The target is a DUF427 domain-containing protein from Phyllobacteriaceae, possibly a single domain of it. The site is a surface of strands and loops that mixes hydrophobic side chains with acidic ones.

Target sequence: MQPLAANSARHPGALTITPFNGTVTVRFSDAIVASTERAKVLHEEGHDPVFYIPFEDIYFDLLEKTNTTRRSPSKGTASYWRVHAVGGSADDFMWAYETPDTPAKAIARHGAFDPDKARIDADPAEDKRHTPHIPE

The starting minibinder, 66 residues long: SEAARQLIGELRFLRRLVPRASSSRLRTFEKALPSLEERAAALNEESREEYRRFREAVEEALRAAQ

Predicted starting complex, target first:
Amino acid sequence: MQPLAANSARHPGALTITPFNGTVTVRFSDAIVASTERAKVLHEEGHDPVFYIPFEDIYFDLLEKTNTTRRSPSKGTASYWRVHAVGGSADDFMWAYETPDTPAKAIARHGAFDPDKARIDADPAEDKRHTPHIPE
Amino acid sequence: SEAARQLIGELRFLRRLVPRASSSRLRTFEKALPSLEERAAALNEESREEYRRFREAVEEALRAAQ
Repeated sequence: MQPLAANSARHPGALTITPFNGTVTVRFSDAIVASTERAKVLHEEGHDPVFYIPFEDIYFDLLEKTNTTRRSPSKGTASYWRVHAVGGSADDFMWAYETPDTPAKAIARHGAFDPDKARIDADPAEDKRHTPHIPE
Repeated sequence: SEAARQLIGELRFLRRLVPRASSSRLRTFEKALPSLEERAAALNEESREEYRRFREAVEEALRAAQ
């Protein structure tokens, strides 16, 4: 019983997208598939947070877009890519919302990676410029 | 070999990112150097040469950022 594309209008705080301050590296086994300092974090109620990495920071030569798609009520239709590397392959390794619905517009041309198949390493930026509290 | 071709492609992808990388991203690349060196050392001279090109690009960019 899922409402269609109106979820964000009914739940305006259900999905938020914020920049990640730091670097993110994605690997399949030992192969480096992505490296970025411009990742975004998508927070969706009831789901674990997900890194979204800009396409320009993804090494697409290891990826093959497939015919798999999945509809998200809040984000639109996701396309899927498989990964090919020495020693193996994995289906549904990366997905992206190529024409995201309005609540997810900020992740257009960003890819997300399956954490069961990808090794995702995040290195937060140093905090020395932030005073832990005050100016907020 | 297929492993060497893949590593060379990865290194070229990473090197393409270096000219516009922030100091923070360059430090992340620097942290990756030992594992990339180990992979290159297990393969062939072309892989080791490509590793050295990437390492030199990272080190040069770090000097320029300081």

Nothing here has been assayed: the structures and all effects on binding are computed predictions.

At the start, binder helix 1 lays E2, A3 and Q6 against target V86, E10 and L14 against target I32, and F13 among target A34, D57, I58 and Y59. Binder S22, in the following loop, meets target E37, while helix 2 brings R25 and T28 to target T23 and R39 to target D30. All mutations are in the binder, and each mutant is compared with the reference, the best design up to that point.

## S24→T and R25→E

The S24→T, R25→E mutant shows better predicted binding and becomes the reference. Binder R25 forms a salt bridge with target D57 and a hydrogen bond to the backbone of target S35. The glutamate bonds to the S35 side chain instead, despite lying near the like-charged target E37, and binder R20 takes over the bridge. Binder T24, like the serine, only grazes the target. Neither mutation can be credited alone.

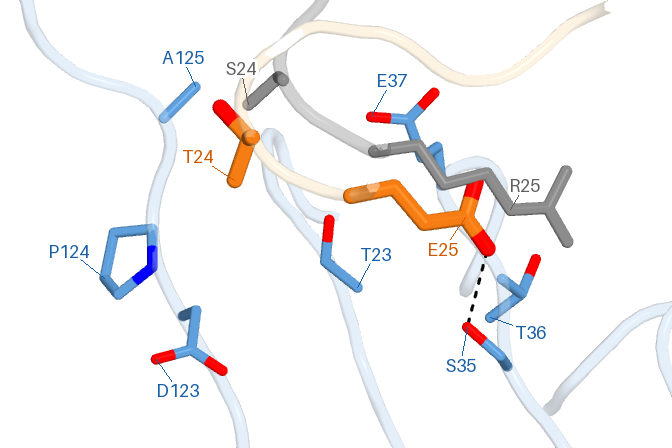
S24→T and R25→E near target T23, S35, E37 and D123, with old side chains gray, new ones orange and target residues blue. Each close-up shows one of several predicted models, with close polar atoms joined by dashes; the text follows the consensus of the predictions, so the two can differ.

## T28→R

With T28→R in place, the model suggests poorer binding, so threonine stays. It rests against target T23 and D123, whereas arginine adds hydrogen bonds to target T23 and T25 and a salt bridge to D123. Meanwhile, helix 1 loses some packing on target I32, L62 and V86. Making room for the long side chain may disturb the fit elsewhere.

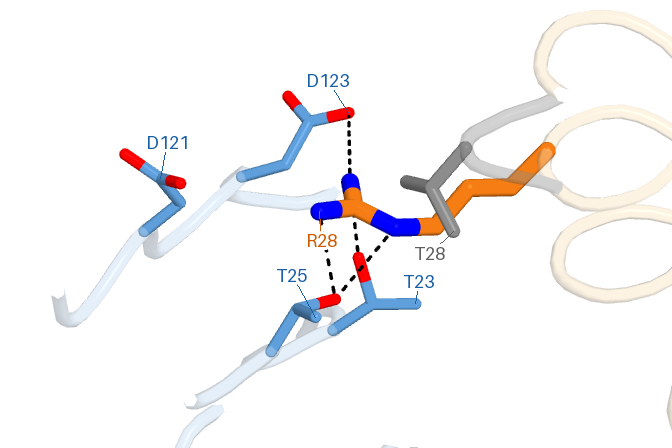
T28→R with target T23, T25, D121 and D123.

## A3→E

The predicted grip of the A3→E mutant loosens, and alanine is kept. Either side chain lies against target V86, but contacts with target I32, S35 and E37 are lost farther along the binder. The local packing does not explain the result; extra negative charge may be unwelcome here.

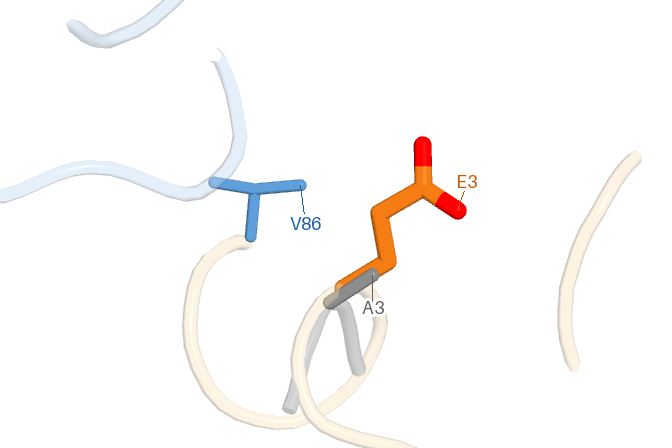
A3→E beside target V86.

## Q6→Y and E10→V

The Q6→Y, E10→V mutant's modelled grip is far looser than before, and both mutations are dropped. In the reference, binder Q6 and E10 hydrogen-bond to the target backbone at V86 and I32, respectively. The mutant cannot be placed reliably at all. Valine has no polar side-chain group and tyrosine is much bulkier than glutamine, so either could be responsible.

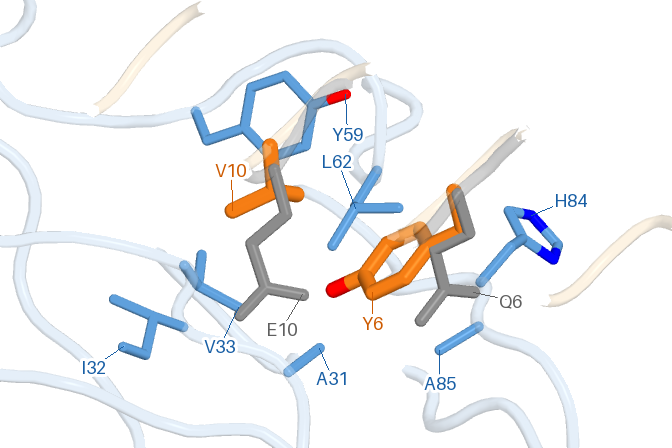
Q6→Y and E10→V laid onto the earlier design's pose, with target A31, I32, Y59, L62 and A85.

## E2→Y

In the modelled complex, the E2→Y mutant binds more favorably than the reference and replaces it. Both side chains sit on target V86 at the start of helix 1, and binder E10 shifts some packing from target I32 to Y59. An aromatic ring is a reasonable partner for valine, but the gain could equally come from removing a negative charge.

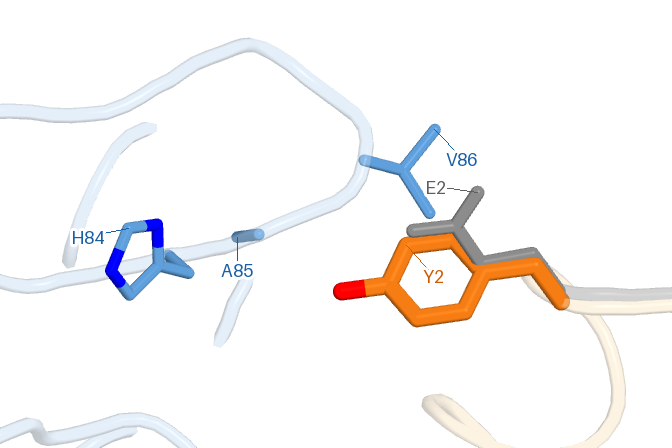
E2→Y with target H84, A85 and V86.

## T28→R alongside Y2

The T28→R mutant, now carrying Y2, shows far poorer predicted binding and is set aside. Arginine again bonds to target T23, T25 and D123, while binder E25 loses its backbone hydrogen bond to target T23. With the same direction in both backgrounds, I infer that this spot suits a compact residue, however attractive the salt bridge looks.

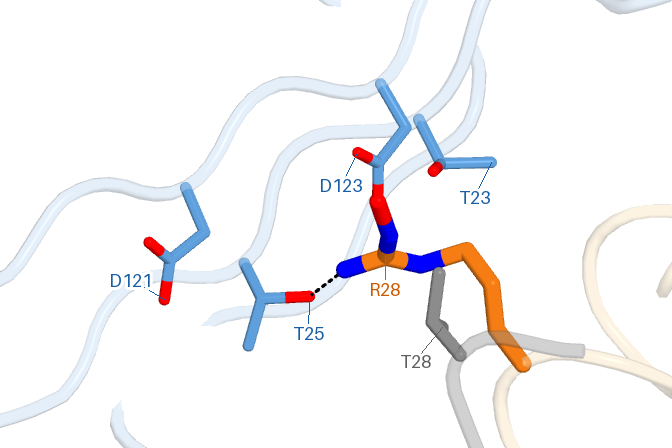
T28→R beside target T23, T25, D121 and D123.

## E25→H

With E25→H in place, the binder is expected to bind better, and this mutant becomes the reference. Histidine keeps the hydrogen bond to target S35 and the packing on target T23 and E37, and also reaches T36. Nearby, binder T28 gains a hydrogen bond to target T23. The likely benefit is a ring that fills the site without putting a carboxylate next to target E37.

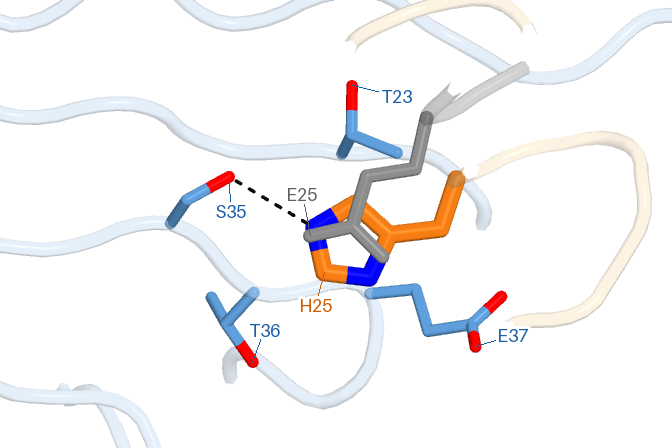
E25→H among target T23, S35, T36 and E37.

## S22→F

The computed grip of the S22→F mutant neither tightens nor loosens appreciably, so serine stays. This loop residue holds target E37 through its backbone in either case. Phenylalanine exchanges the serine's side-chain hydrogen bond for packing against the same glutamate, apparently an even trade.

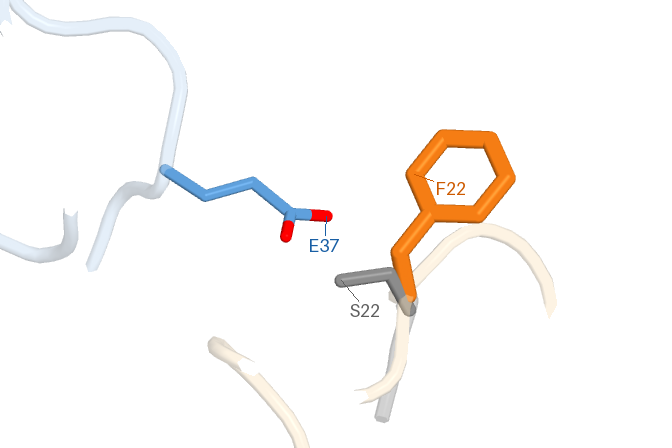
S22→F beside target E37.

## E10→R and F13→E

The E10→R, F13→E mutant's predicted grip is far looser than before, and it is discarded. The binder adopts a different pose. Its R10 lies on target G88, with the bond to the I32 backbone gone, and its E13 merely brushes target H84 and S89. Putting a carboxylate where phenylalanine meets target A34, D57, I58 and Y59 probably costs hydrophobic contact and adds repulsion, though the two mutations cannot be separated.

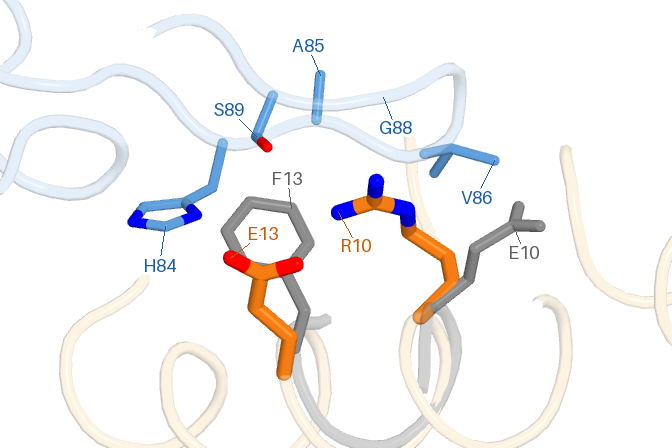
E10→R and F13→E, with the old binder laid onto the new pose, near target H84, V86, G88 and S89.

## L14→I

In the model, the L14→I mutant binds about as favorably as the reference, which stands. Both isomers give helix 1 a hydrophobic contact with target I32. Neighboring binder F13 loses touch with target A34, at no evident cost.

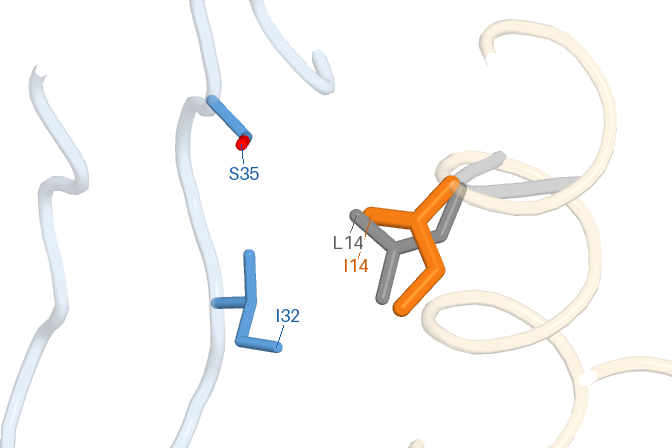
L14→I with target I32 and S35.

## Y2→R

The Y2→R mutant shows essentially unchanged predicted binding, and tyrosine is retained. Arginine still lies along target V86 and adds a hydrogen bond to the backbone of target A85. The ring therefore seems dispensable: what both residues offer over glutamate may be packing without a negative charge.

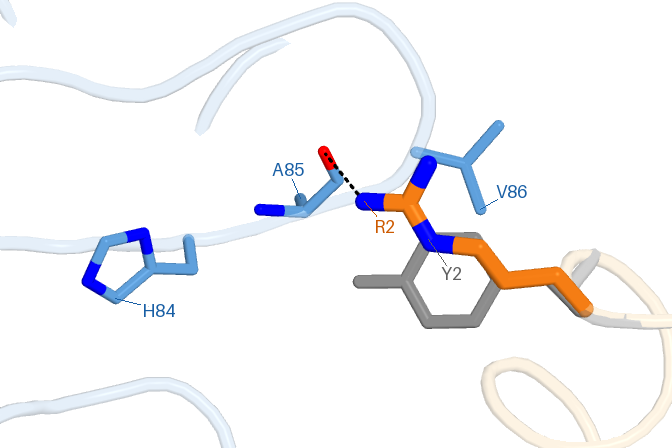
Y2→R with target H84, A85 and V86.

## L17→F

With L17→F in place, the model suggests much the same binding, so leucine stays. It scarcely reaches the target from helix 1, whereas phenylalanine presses against target D57. Binder R20, however, loses its salt bridge to D57 and its bond to the backbone of target E56. The gains and losses may cancel.

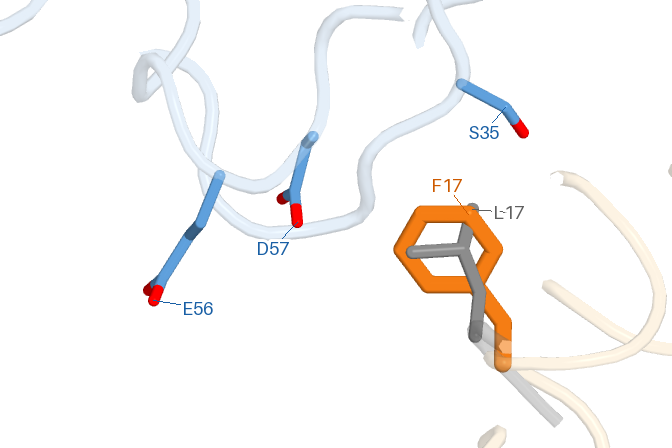
L17→F near target S35, E56 and D57.

## L36→I

The predicted grip of the L36→I mutant hardly shifts, and the reference holds. From helix 2, isoleucine settles against target I32, which leucine only skims, while binder F13 loses contact with target A34. Closer packing here brings no net benefit.

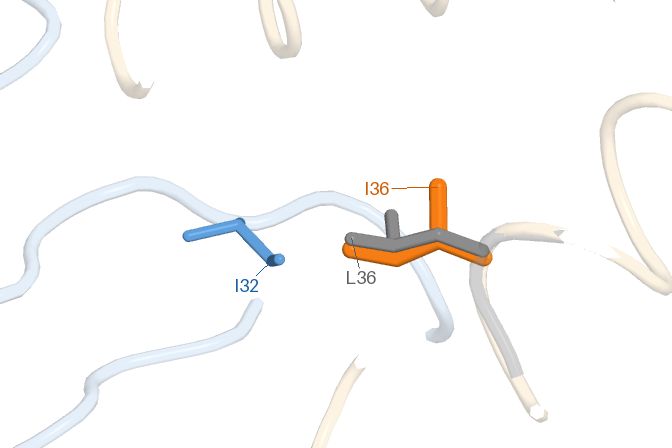
L36→I beside target I32.

## A21→E

The A21→E mutant's computed grip is about as tight as before, and alanine remains. It makes only glancing contact with target E37 from the binder loop. Glutamate forms a salt bridge with target R38 but also approaches the acidic E37, so attraction and repulsion plausibly offset each other.

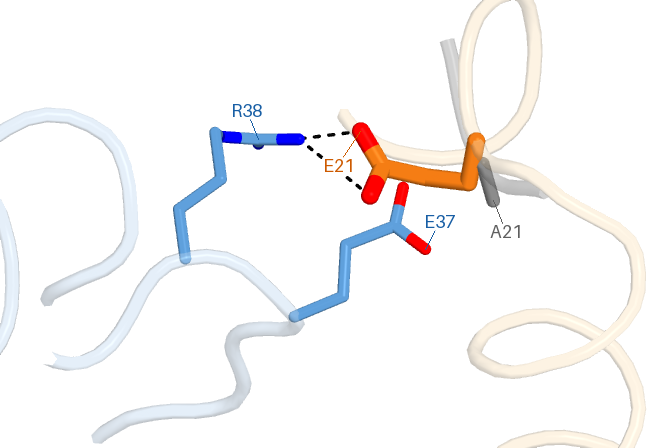
A21→E with target E37 and R38.

## Y2→R and L17→K

In the modelled complex, the Y2→R, L17→K mutant binds about as favorably as the reference, and neither mutation is kept. Binder R2 preserves the packing on target V86. Binder K17 reaches beyond leucine's loose contact to form a salt bridge with target D57 and a bond to the E56 backbone, just as binder R20 loses both. One cation appears simply to replace another.

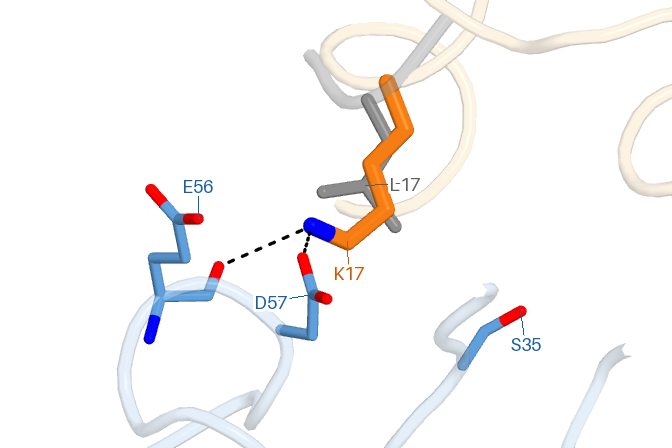
L17→K near target S35, E56 and D57.

## L14→M

The L14→M mutant shows little change in predicted binding, so leucine is retained. Methionine covers target I32 as leucine and isoleucine do. This position seems to accept medium-sized hydrophobic side chains with little regard for their shape.

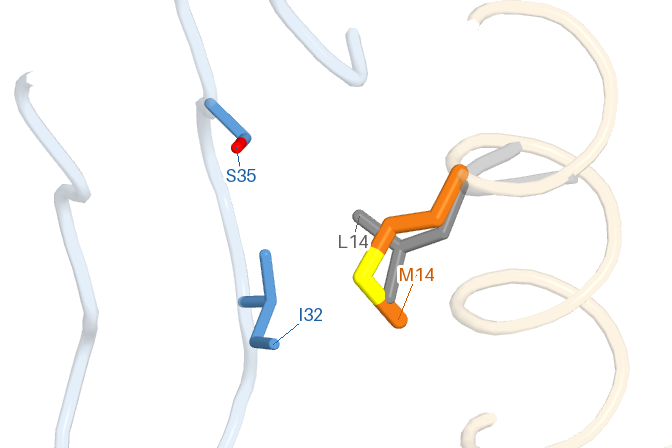
L14→M with target I32 and S35.

## H25→R

With H25→R restoring the starting residue, the binder is expected to bind far worse, and histidine stays. Arginine bonds to the backbone of target S35 instead of its side chain and gives up the packing on target T23. Binder R20 also loses its links to target E56 and D57, and binder T28 moves its hydrogen bond from target T23 to D123. Arginine may be too long to fit here without unsettling its neighbors, which would agree with the results for glutamate and histidine.

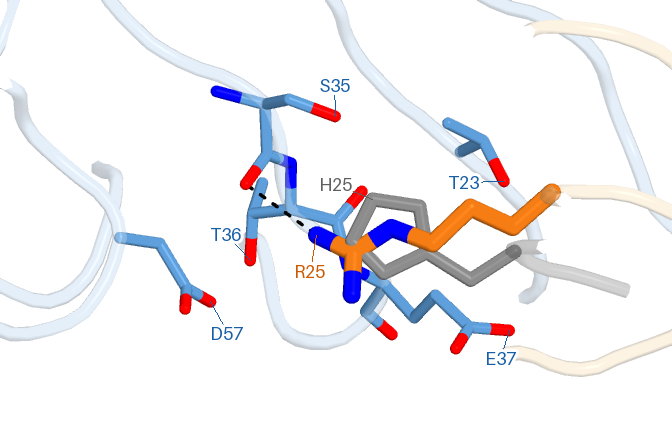
H25→R among target T23, S35, T36, E37 and D57.

## E10→D

The predicted grip of the E10→D mutant loosens sharply, and glutamate is kept. Binder E10 lies against target A31 and Y59 and bonds to the I32 backbone; with aspartate, no dependable binding pose emerges. The charge is the same and the side chain just one methylene shorter, so reach is probably what matters.

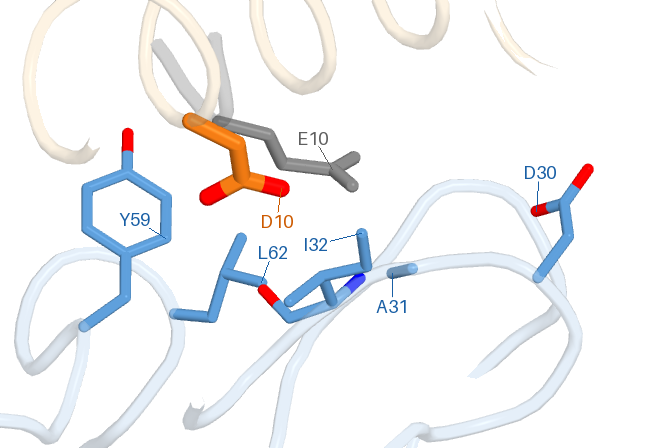
E10→D laid onto the earlier design's pose, with target D30, A31, I32 and Y59.

## R20→Q and F29→M

The R20→Q, F29→M mutant's modelled grip is much the same as before, and the reference stands. Glutamine gives up arginine's bonds to target E56 and D57, but also escapes the like charge of target R38. Binder F29 only brushes target S35, and methionine finds no lasting partner. Unless the mutations compensate for each other, neither original side chain seems essential.

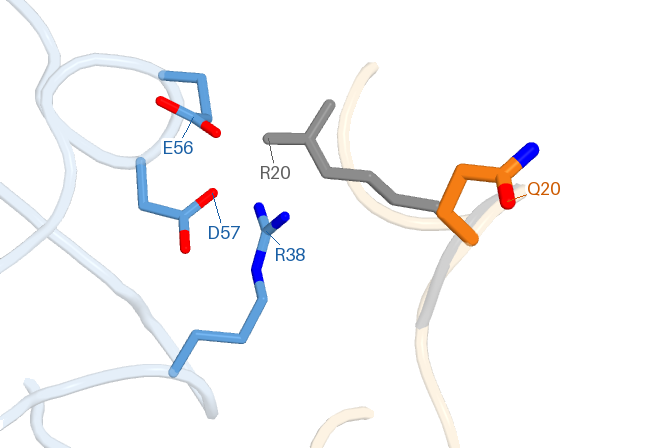
R20→Q near target R38, E56 and D57.

## The resulting design

The best design overall is the reference established by E25→H, which differs from the start by E2→Y, S24→T and R25→H. It is predicted to bind far better than the starting design, with a confidently modelled interface.

Final sequence: SYAARQLIGELRFLRRLVPRASSTHLRTFEKALPSLEERAAALNEESREEYRRFREAVEEALRAAQ

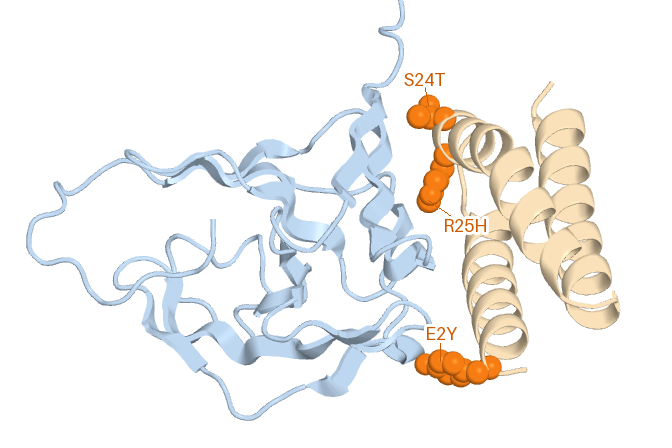
The whole final complex, with the target pale blue, the binder pale orange and side chains that differ from the start as orange spheres.

## What this target wants

On binder helix 1, the predictions favor polar side chains long enough to reach the target backbone: glutamate at position 10 for target I32 and, less certainly, glutamine at 6 for target V86. Hydrophobic packing accompanies them, with phenylalanine at 13 against target I58 and Y59, and leucine, isoleucine or methionine at 14. Binder Q6 and F13 are mutated only together with E10, so their importance is inferred mainly from their contacts. At binder position 2, tyrosine or arginine is preferred to glutamate.

On helix 2, the predictions favor histidine at 25, bonding to target S35 and fitting among T23, T36 and E37, and a compact threonine at 28 against target T23. Binder positions 17, 20, 21, 22, 29 and 36 tolerate the substitutions tried, without gain.

They argue against shortening binder E10, placing glutamate at 2 or 3, or putting arginine at 25 or 28. Although the site has several acidic residues, a new salt bridge alone does not improve predicted binding; side chains that fit while preserving the neighboring contacts appear to matter more.